# Side-chain swaps in an antibody against a mycobacterial protein

The target is an antibiotic biosynthesis monooxygenase family protein from Mycobacteriaceae: MSDLTADHPVVFVNAIEIPSNQVDGFIAGWCDRADFMRHQPGFRDYRLLRAVMPDSGFQLINVARWDSQEAFGTATADPEFRAALQALNDNPDFHVTPNPGLYRVALQAQNASVDMSPTAADSGGPR

The starting antibody Fv, with heavy (HC) and light (LC) chains each numbered sequentially: VH: EVQLQQSGAELARPGASVKLSCKASGYSFIWYAIQWVKQRPGQGLEWIGAILPIFDTTRYIQNFKGKATLTADKSSSTAYMQLSSLASEDSAVYYCARAGKPSTSDYLAYWGQGTSVTVSS VL: DIVMTQSPASLSMAIGEKVTIRCITSTDVKKSLNWYQQKPGEPPKLLISEATKLQPGVPSRFSSSGYGTDFVFTIENMLSEDVADYYCLQSKKLPLTFGGGTKLEIK

Backbone model:
């Protein structure tokens, strides 16, 4: 039988298709929409990435780290989260198409100088 | 194996509503859009809309806004389409289908067997 | 919405002949054009995705080409089992839209 302590951290990635003229408004409301998830057991952080290239097919990408797939699954099934999703889906100001996926880190590395430097400040994602 | 099992045939009166189901198995339900397609007898295929269960994101072709309502139940891995204010032009076979990739704007790779809806006066 | 013009609407071919079906899109869909076969009483079956990608288990006599707005579906050496309705579908942009279909029959 598998050992439950073998759970692995996961990274949720959502590549978001959204009209360029809606991006600023969508970002402006993000913190309120993300508030439920930030408080869920197993949530670590998120980064909402904005495209540098104006013709990118994905103007926004959300990258969120979770302690486990189970923690992510429990949070997304919560009725409060489902209600917030319905409110977003009914909002005529936004025409988003999500492209979500769940990943594990296969490899990672840092520049050796960053590992030695105290200057790499990261607030743990936007708040 | 990916399977989409649709509910049985519906016989309804004009003005009524019906709710069709599409039970998914063989894959992780929330990550793939379930899409719905209409086919009238002897007619071609018409896309109705799609729902992505992880976020309940819905899209509809204009003709079906107000006619069709798409929902999904994660706990039972089942997608639903409710058709309201039924009229004779709503008599058709309705298919659910799943995209080949986890996306709402992708080709339809897996299909349910279809549900026949008959609206009779 | 992207309008799909599929031709011909019906086609009668003899066994062994080459079948050609065209699909024209109203706007550039790049490679996001797909082909389906539907036999009576059955759901559509995906044959070719993304303009040229033959699905597993689909015979090599089926092929497709095109990019942008003009696509061609071909059956080399038609067999009796190829009698069906055929549809193109653009998957570039929501709403997804189908061509009007082609009924393929044996002459």

The structures and binding effects described here, however plausible, are computed rather than measured.

Mutant 1. HC S105G removes a serine side chain that grazes target Glu17. The swap is predicted to disfavor complex formation, so the start remains the working design. No reliable pose emerges, and so faint a contact explains little; glycine may loosen the CDR-H3 loop.

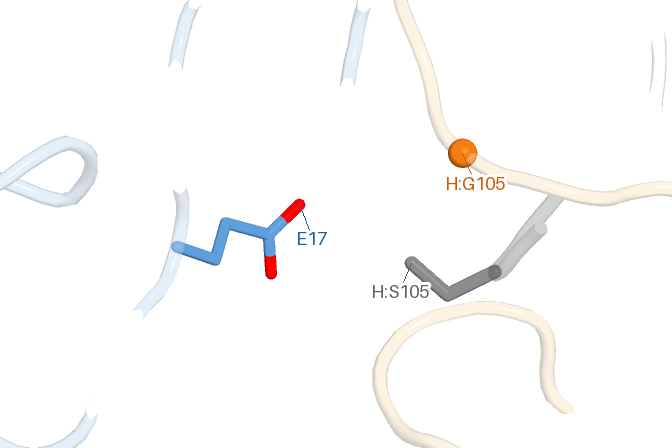
HC S105G overlaid on the earlier pose near target Glu17, with the old side chain gray, the new orange and target residues blue. Throughout, dashed lines are the polar contacts of just the one model drawn; the text goes by what most predictions agree on, which may be fewer bonds.

Mutant 2. HC L52F and D56G change CDR-H2, where Leu52 rests on target Pro98 and Pro100 and Asp56 forms a salt bridge with target Arg82. In the model, this form performs far worse than the working design. Its placement is uncertain. Crowding at the prolines or the missing charge could each be responsible.

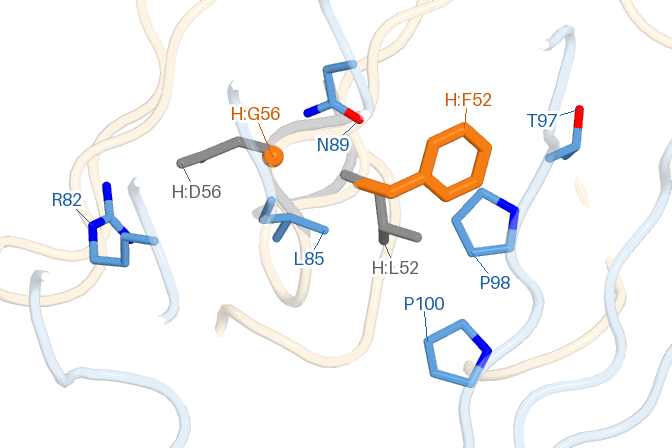
HC L52F and D56G with target Arg82, Asn89, Pro98 and Pro100.

Mutant 3. HC S103E replaces a CDR-H3 serine that hydrogen-bonds to target Asn99. The model says it greatly weakens the interface, and offers no trustworthy structure. A long, charged glutamate probably fits poorly where a short hydroxyl reaches its partner.

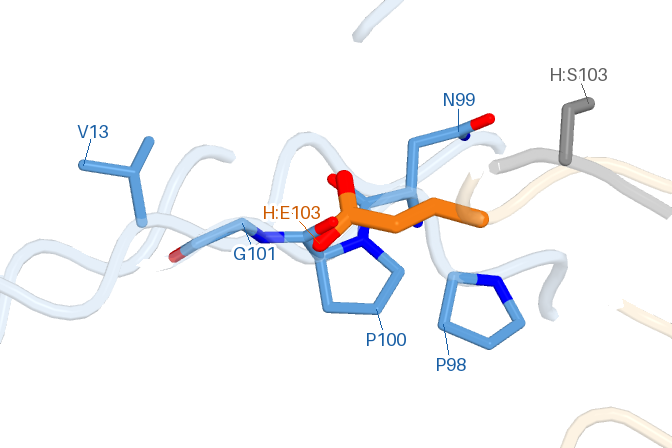
HC S103E overlaid on the earlier pose beside target Pro98, Asn99 and Pro100.

Mutant 4. HC T57I and R59L put hydrocarbon side chains in place of a threonine against target Pro98 and an arginine hydrogen-bonded to target Thr97. The computed verdict is sharply reduced binding. The new contacts are unresolved. Leucine cannot supply arginine's hydrogen bond, though either CDR-H2 swap may be at fault.

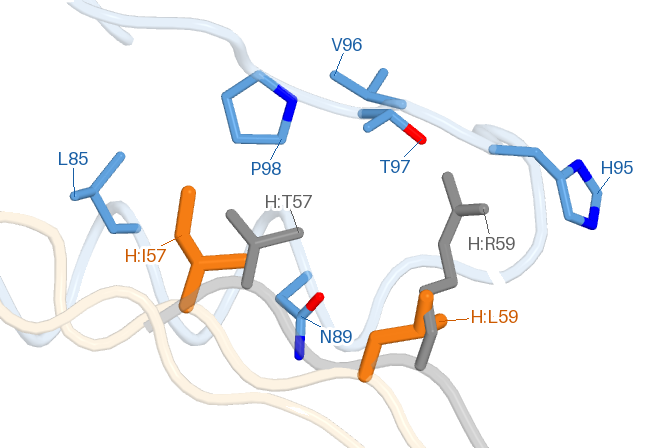
HC T57I and R59L with target Val96, Thr97 and Pro98.

Mutant 5. HC L52D and R59K alter the leucine on target Pro98 and Pro100 and the arginine bonded to target Thr97. The binder is predicted to underperform the working design badly, and cannot be placed with confidence. Burying a carboxylate against proline rings is plausibly costly, and lysine may not reproduce arginine's bonding geometry.

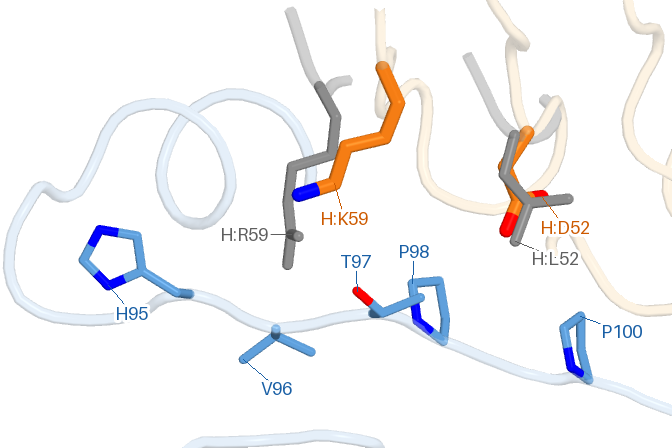
HC L52D and R59K with target Thr97, Pro98 and Pro100.

Mutant 6. HC I54V shortens an isoleucine touching target Phe72, while HC T57L replaces the threonine on target Pro98. The binder bearing both falls far behind the working design in the prediction. With no dependable pose, the cause stays open; valine may fill the space less well.

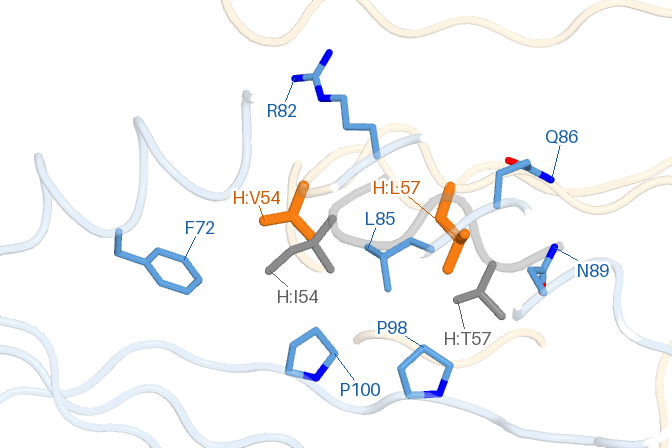
HC I54V and T57L with target Phe72, Arg82 and Pro98.

Mutant 7. HC I54L changes the same isoleucine, whose backbone also bonds to target Arg82, and HC P102G removes a CDR-H3 proline brushing target Pro100. The pair is predicted to leave complex formation about the same and is not kept. The antibody now sits differently, with HC Leu54 on target Leu85, Pro98 and Pro100, and HC Gly102 just reaching target Gln86. A similar outcome can thus conceal a different interface.

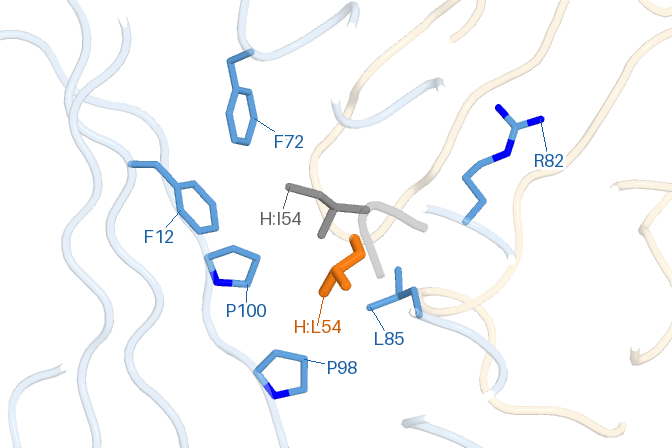
HC I54L with target Phe72, Leu85, Pro98 and Pro100.

Mutant 8. HC W31F shrinks a CDR-H1 aromatic lying against target Phe12, Phe72, Pro100, Gly101 and Leu102. This form is computed to perform better and becomes the working design. Phenylalanine keeps all those partners except target Phe72. No added contact explains the gain, but the smaller ring, which has no polar NH, may settle more easily on this nonpolar patch.

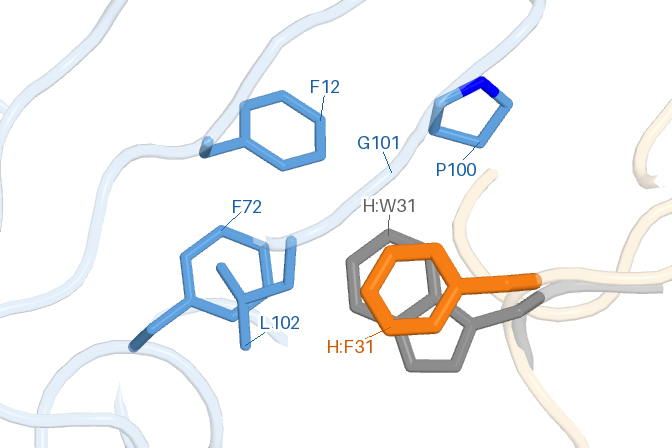
HC W31F with target Phe12, Phe72, Pro100, Gly101 and Leu102.

Mutant 9. HC F31W returns tryptophan to that patch, and HC D56S replaces the aspartate paired with target Arg82. The model says the interface is much weaker, and finds no convincing pose. Undoing a helpful swap while giving up a salt bridge probably compounds the loss.

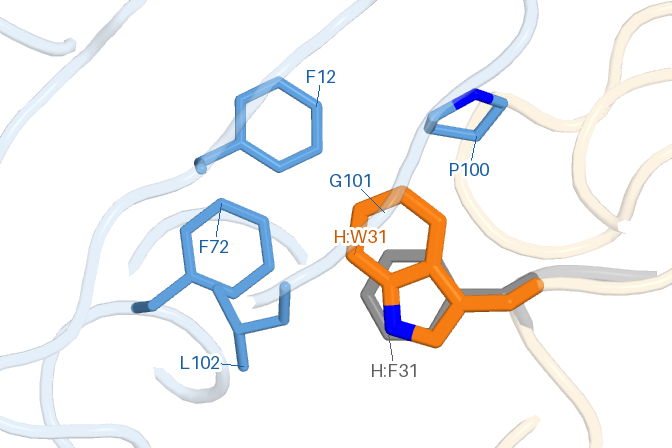
HC F31W overlaid on the earlier pose with target Phe12, Phe72 and Pro100.

Mutant 10. HC D56E lengthens the acid that pairs with target Arg82 and bonds through its backbone to target Asn89. The predicted verdict is reduced binding. Glutamate keeps both interactions, and HC Lys74 in the framework trades its closeness to target Arg82 for a bond to the backbone of target Thr76. However, the backbones of HC Pro53 and Ile54 lose their bonds to target Arg82, suggesting that the longer acid holds the arginine out of position.

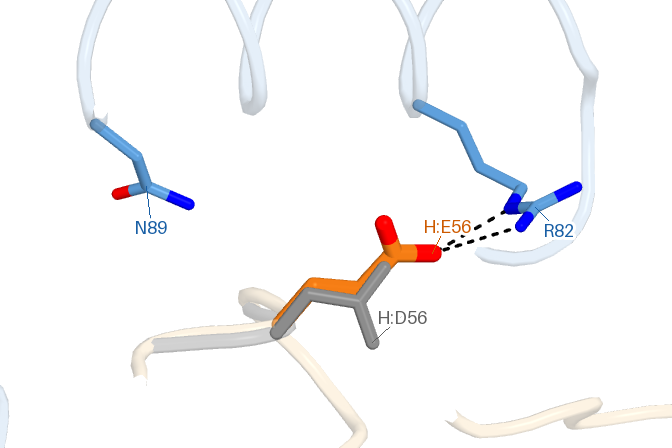
HC D56E with target Arg82 and Asn89.

Mutant 11. HC F55W enlarges a ring nestled among target Phe12, Asn14, Phe81, Leu85, Pro98 and Pro100, and HC T57K replaces the threonine on target Pro98. As modelled, the binder underperforms the working design by a wide margin. Its contacts cannot be assigned. Tryptophan may overfill the pocket, or lysine's charge may suit the proline surface poorly.

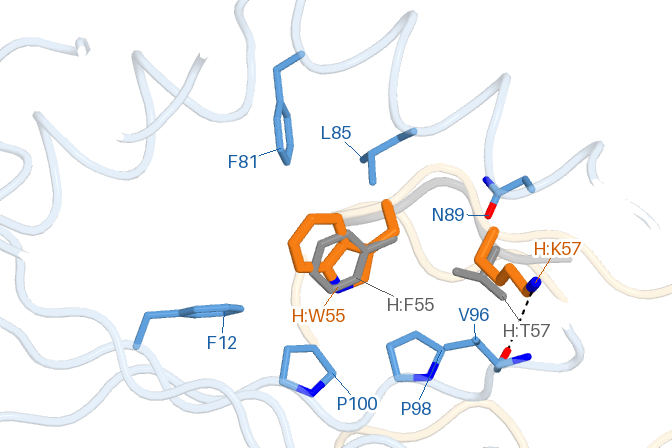
HC F55W and T57K with target Phe12, Phe81, Leu85 and Pro98.

Mutant 12. HC P53E replaces a proline whose backbone bonds to target Arg82, and HC T57S trims the threonine on target Pro98. The binder bearing them is predicted to trail the working design. HC Glu53 gains a salt bridge to target Arg82, but HC Asp56 loses its own, so the acids appear to compete. Packing also thins: HC Ser57 only skims target Asn89 and Pro98, and HC Phe55 leaves target Phe81.

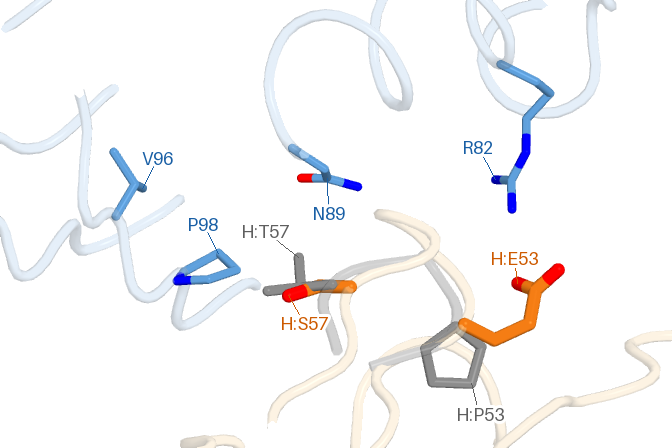
HC P53E and T57S with target Arg82, Asn89 and Pro98.

Mutant 13. HC R59E reverses the charge of an arginine bonded to target Thr97 and the backbone of target Val96. The swap is expected to disfavor complex formation. Glutamate finds no lasting partner, and HC Phe55 loses target Phe81, although HC Lys74 gains a bond to target Thr76. The likely problem is that a backbone carbonyl needs a hydrogen-bond donor, which a carboxylate cannot provide.

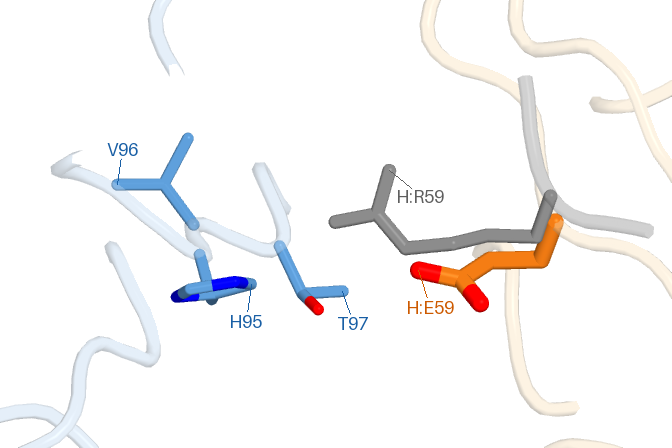
HC R59E with target His95, Val96 and Thr97.

Mutant 14. HC I54L reshapes the isoleucine now against target Phe12, Phe72 and Pro100, and HC T57W replaces the threonine on target Pro98. This form performs better in the model and becomes the working design. Leucine keeps the same contacts, while tryptophan spreads over target Asn89, Thr97 and Pro98 and bonds to the backbone of target Val96. HC Thr104 also engages target Thr97, Pro98 and Asn99. The indole's broad face and NH donor offer a plausible explanation, though neither swap is tested alone.

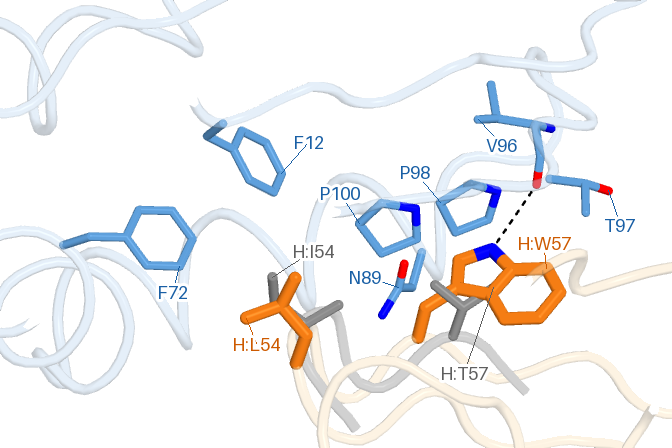
HC I54L and T57W with target Phe12, Phe72, Val96 and Pro98.

Mutant 15. HC Y107R replaces a CDR-H3 tyrosine that has no consistent target contact. The model says it severely weakens the interface. Arginine forms a salt bridge with target Glu17, and new packing appears at target His95 and Thr97. Yet HC Phe55 loses target Pro100, HC Ser103 its bond to target Asn99, and HC Thr104 its packing on target Thr97. The tyrosine may support the loop, or the new charge pair may draw the antibody out of register.

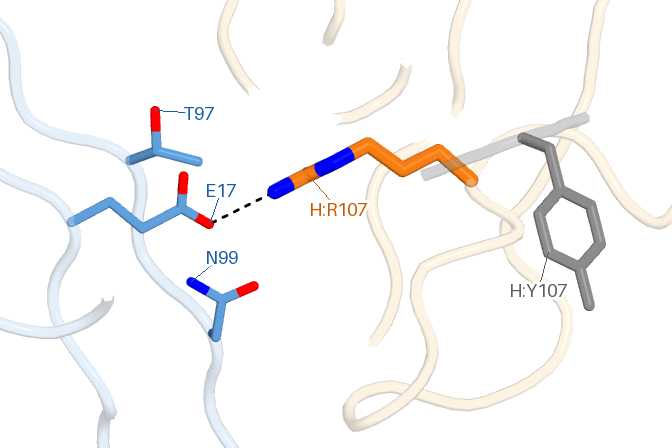
HC Y107R with target Glu17, Thr97 and Asn99.

Mutant 16. HC D56S replaces the acid paired with target Arg82, and LC L94Y enlarges a CDR-L3 leucine at the fringe of target Thr97. The modelled verdict is reduced binding. Serine offers target Arg82 only a neutral hydrogen bond, and tyrosine makes no stable contact. HC Phe55 and Thr104 also lose contacts. The missing salt bridge probably matters, but the LC swap may contribute.

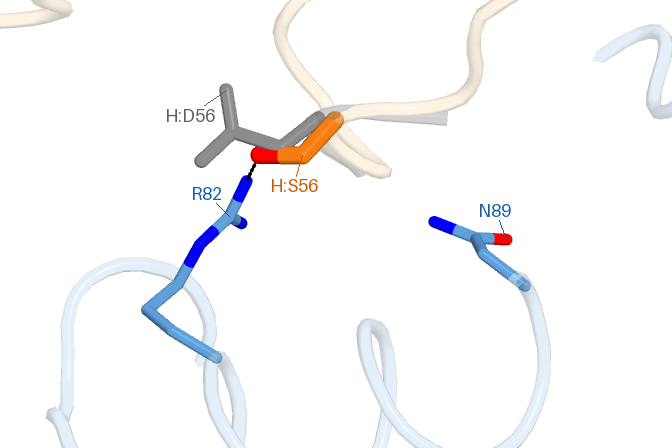
HC D56S with target Arg82 and Asn89.

Mutant 17. HC P53A replaces the proline whose backbone bonds to target Arg82, and HC T104A trims a threonine that lies on target Thr97 and bonds to target Pro98 and Asn99. The binder is predicted to outperform the working design, and both swaps are kept. HC Ala53 retains the backbone bond, while HC Ala104 only brushes the threonine's partners. The contacts do not explain the gain; one or both loops may be less strained.

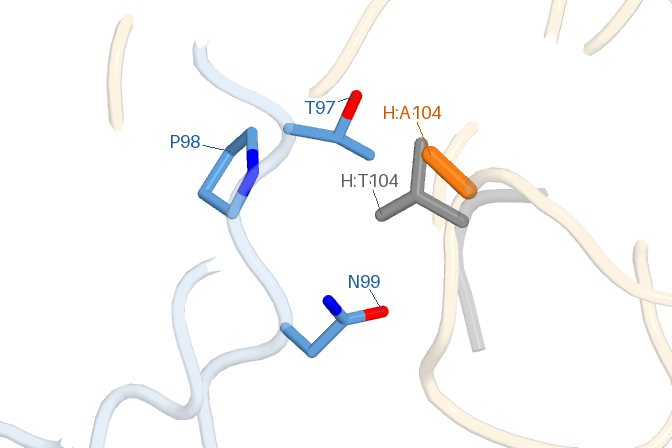
HC T104A with target Thr97, Pro98 and Asn99.

The best design overall is mutant 17, carrying HC W31F, P53A, I54L, T57W and T104A with the LC unchanged. It is predicted to bind far better than the start, with moderate confidence in the modelled interface.

Its sequence is: VH: EVQLQQSGAELARPGASVKLSCKASGYSFIFYAIQWVKQRPGQGLEWIGAILALFDWTRYIQNFKGKATLTADKSSSTAYMQLSSLASEDSAVYYCARAGKPSASDYLAYWGQGTSVTVSS VL: DIVMTQSPASLSMAIGEKVTIRCITSTDVKKSLNWYQQKPGEPPKLLISEATKLQPGVPSRFSSSGYGTDFVFTIENMLSEDVADYYCLQSKKLPLTFGGGTKLEIK

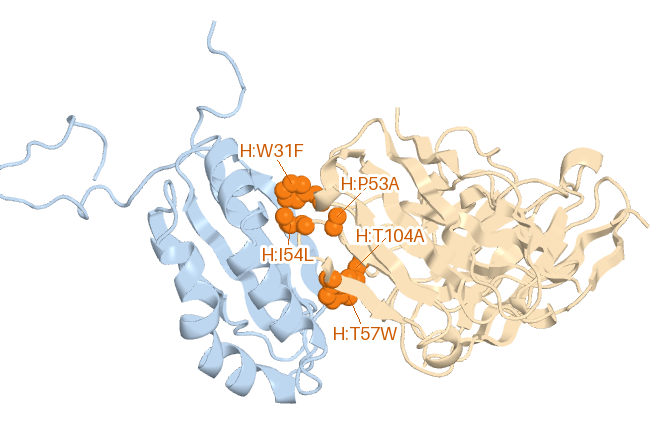
The final complex, with the target pale blue, the antibody pale orange and side chains that differ from the start as orange spheres.

Against this target, the predictions favor a closely fitted hydrophobic core built mostly from CDR-H2. HC Phe31 and Leu54 cover target Phe12, Phe72 and Pro100, HC Leu52 lies on target Pro98 and Pro100, and HC Phe55 links those prolines to target Phe12 and Leu85. Beside them, HC Trp57 supplies both a broad ring and a hydrogen-bond donor.

Around that core, they favor polar groups of suitable length: a short acid at HC 56 for target Arg82, which also bonds to the backbone at HC 53 and 54, an arginine at HC 59 for the backbone of target Val96, and a serine at HC 103 for target Asn99. Alanines at HC 53 and 104 are favored as a pair.

They argue against lengthening or neutralizing HC Asp56, against glutamate at HC 59 or 103, and against glycine at HC 105. Larger rings at HC 52 or 55 and charge at HC 52 also look unfavorable, though only paired swaps test them. New salt bridges, as from HC Glu53 or Arg107, bring no predicted gain when established contacts are lost along the way.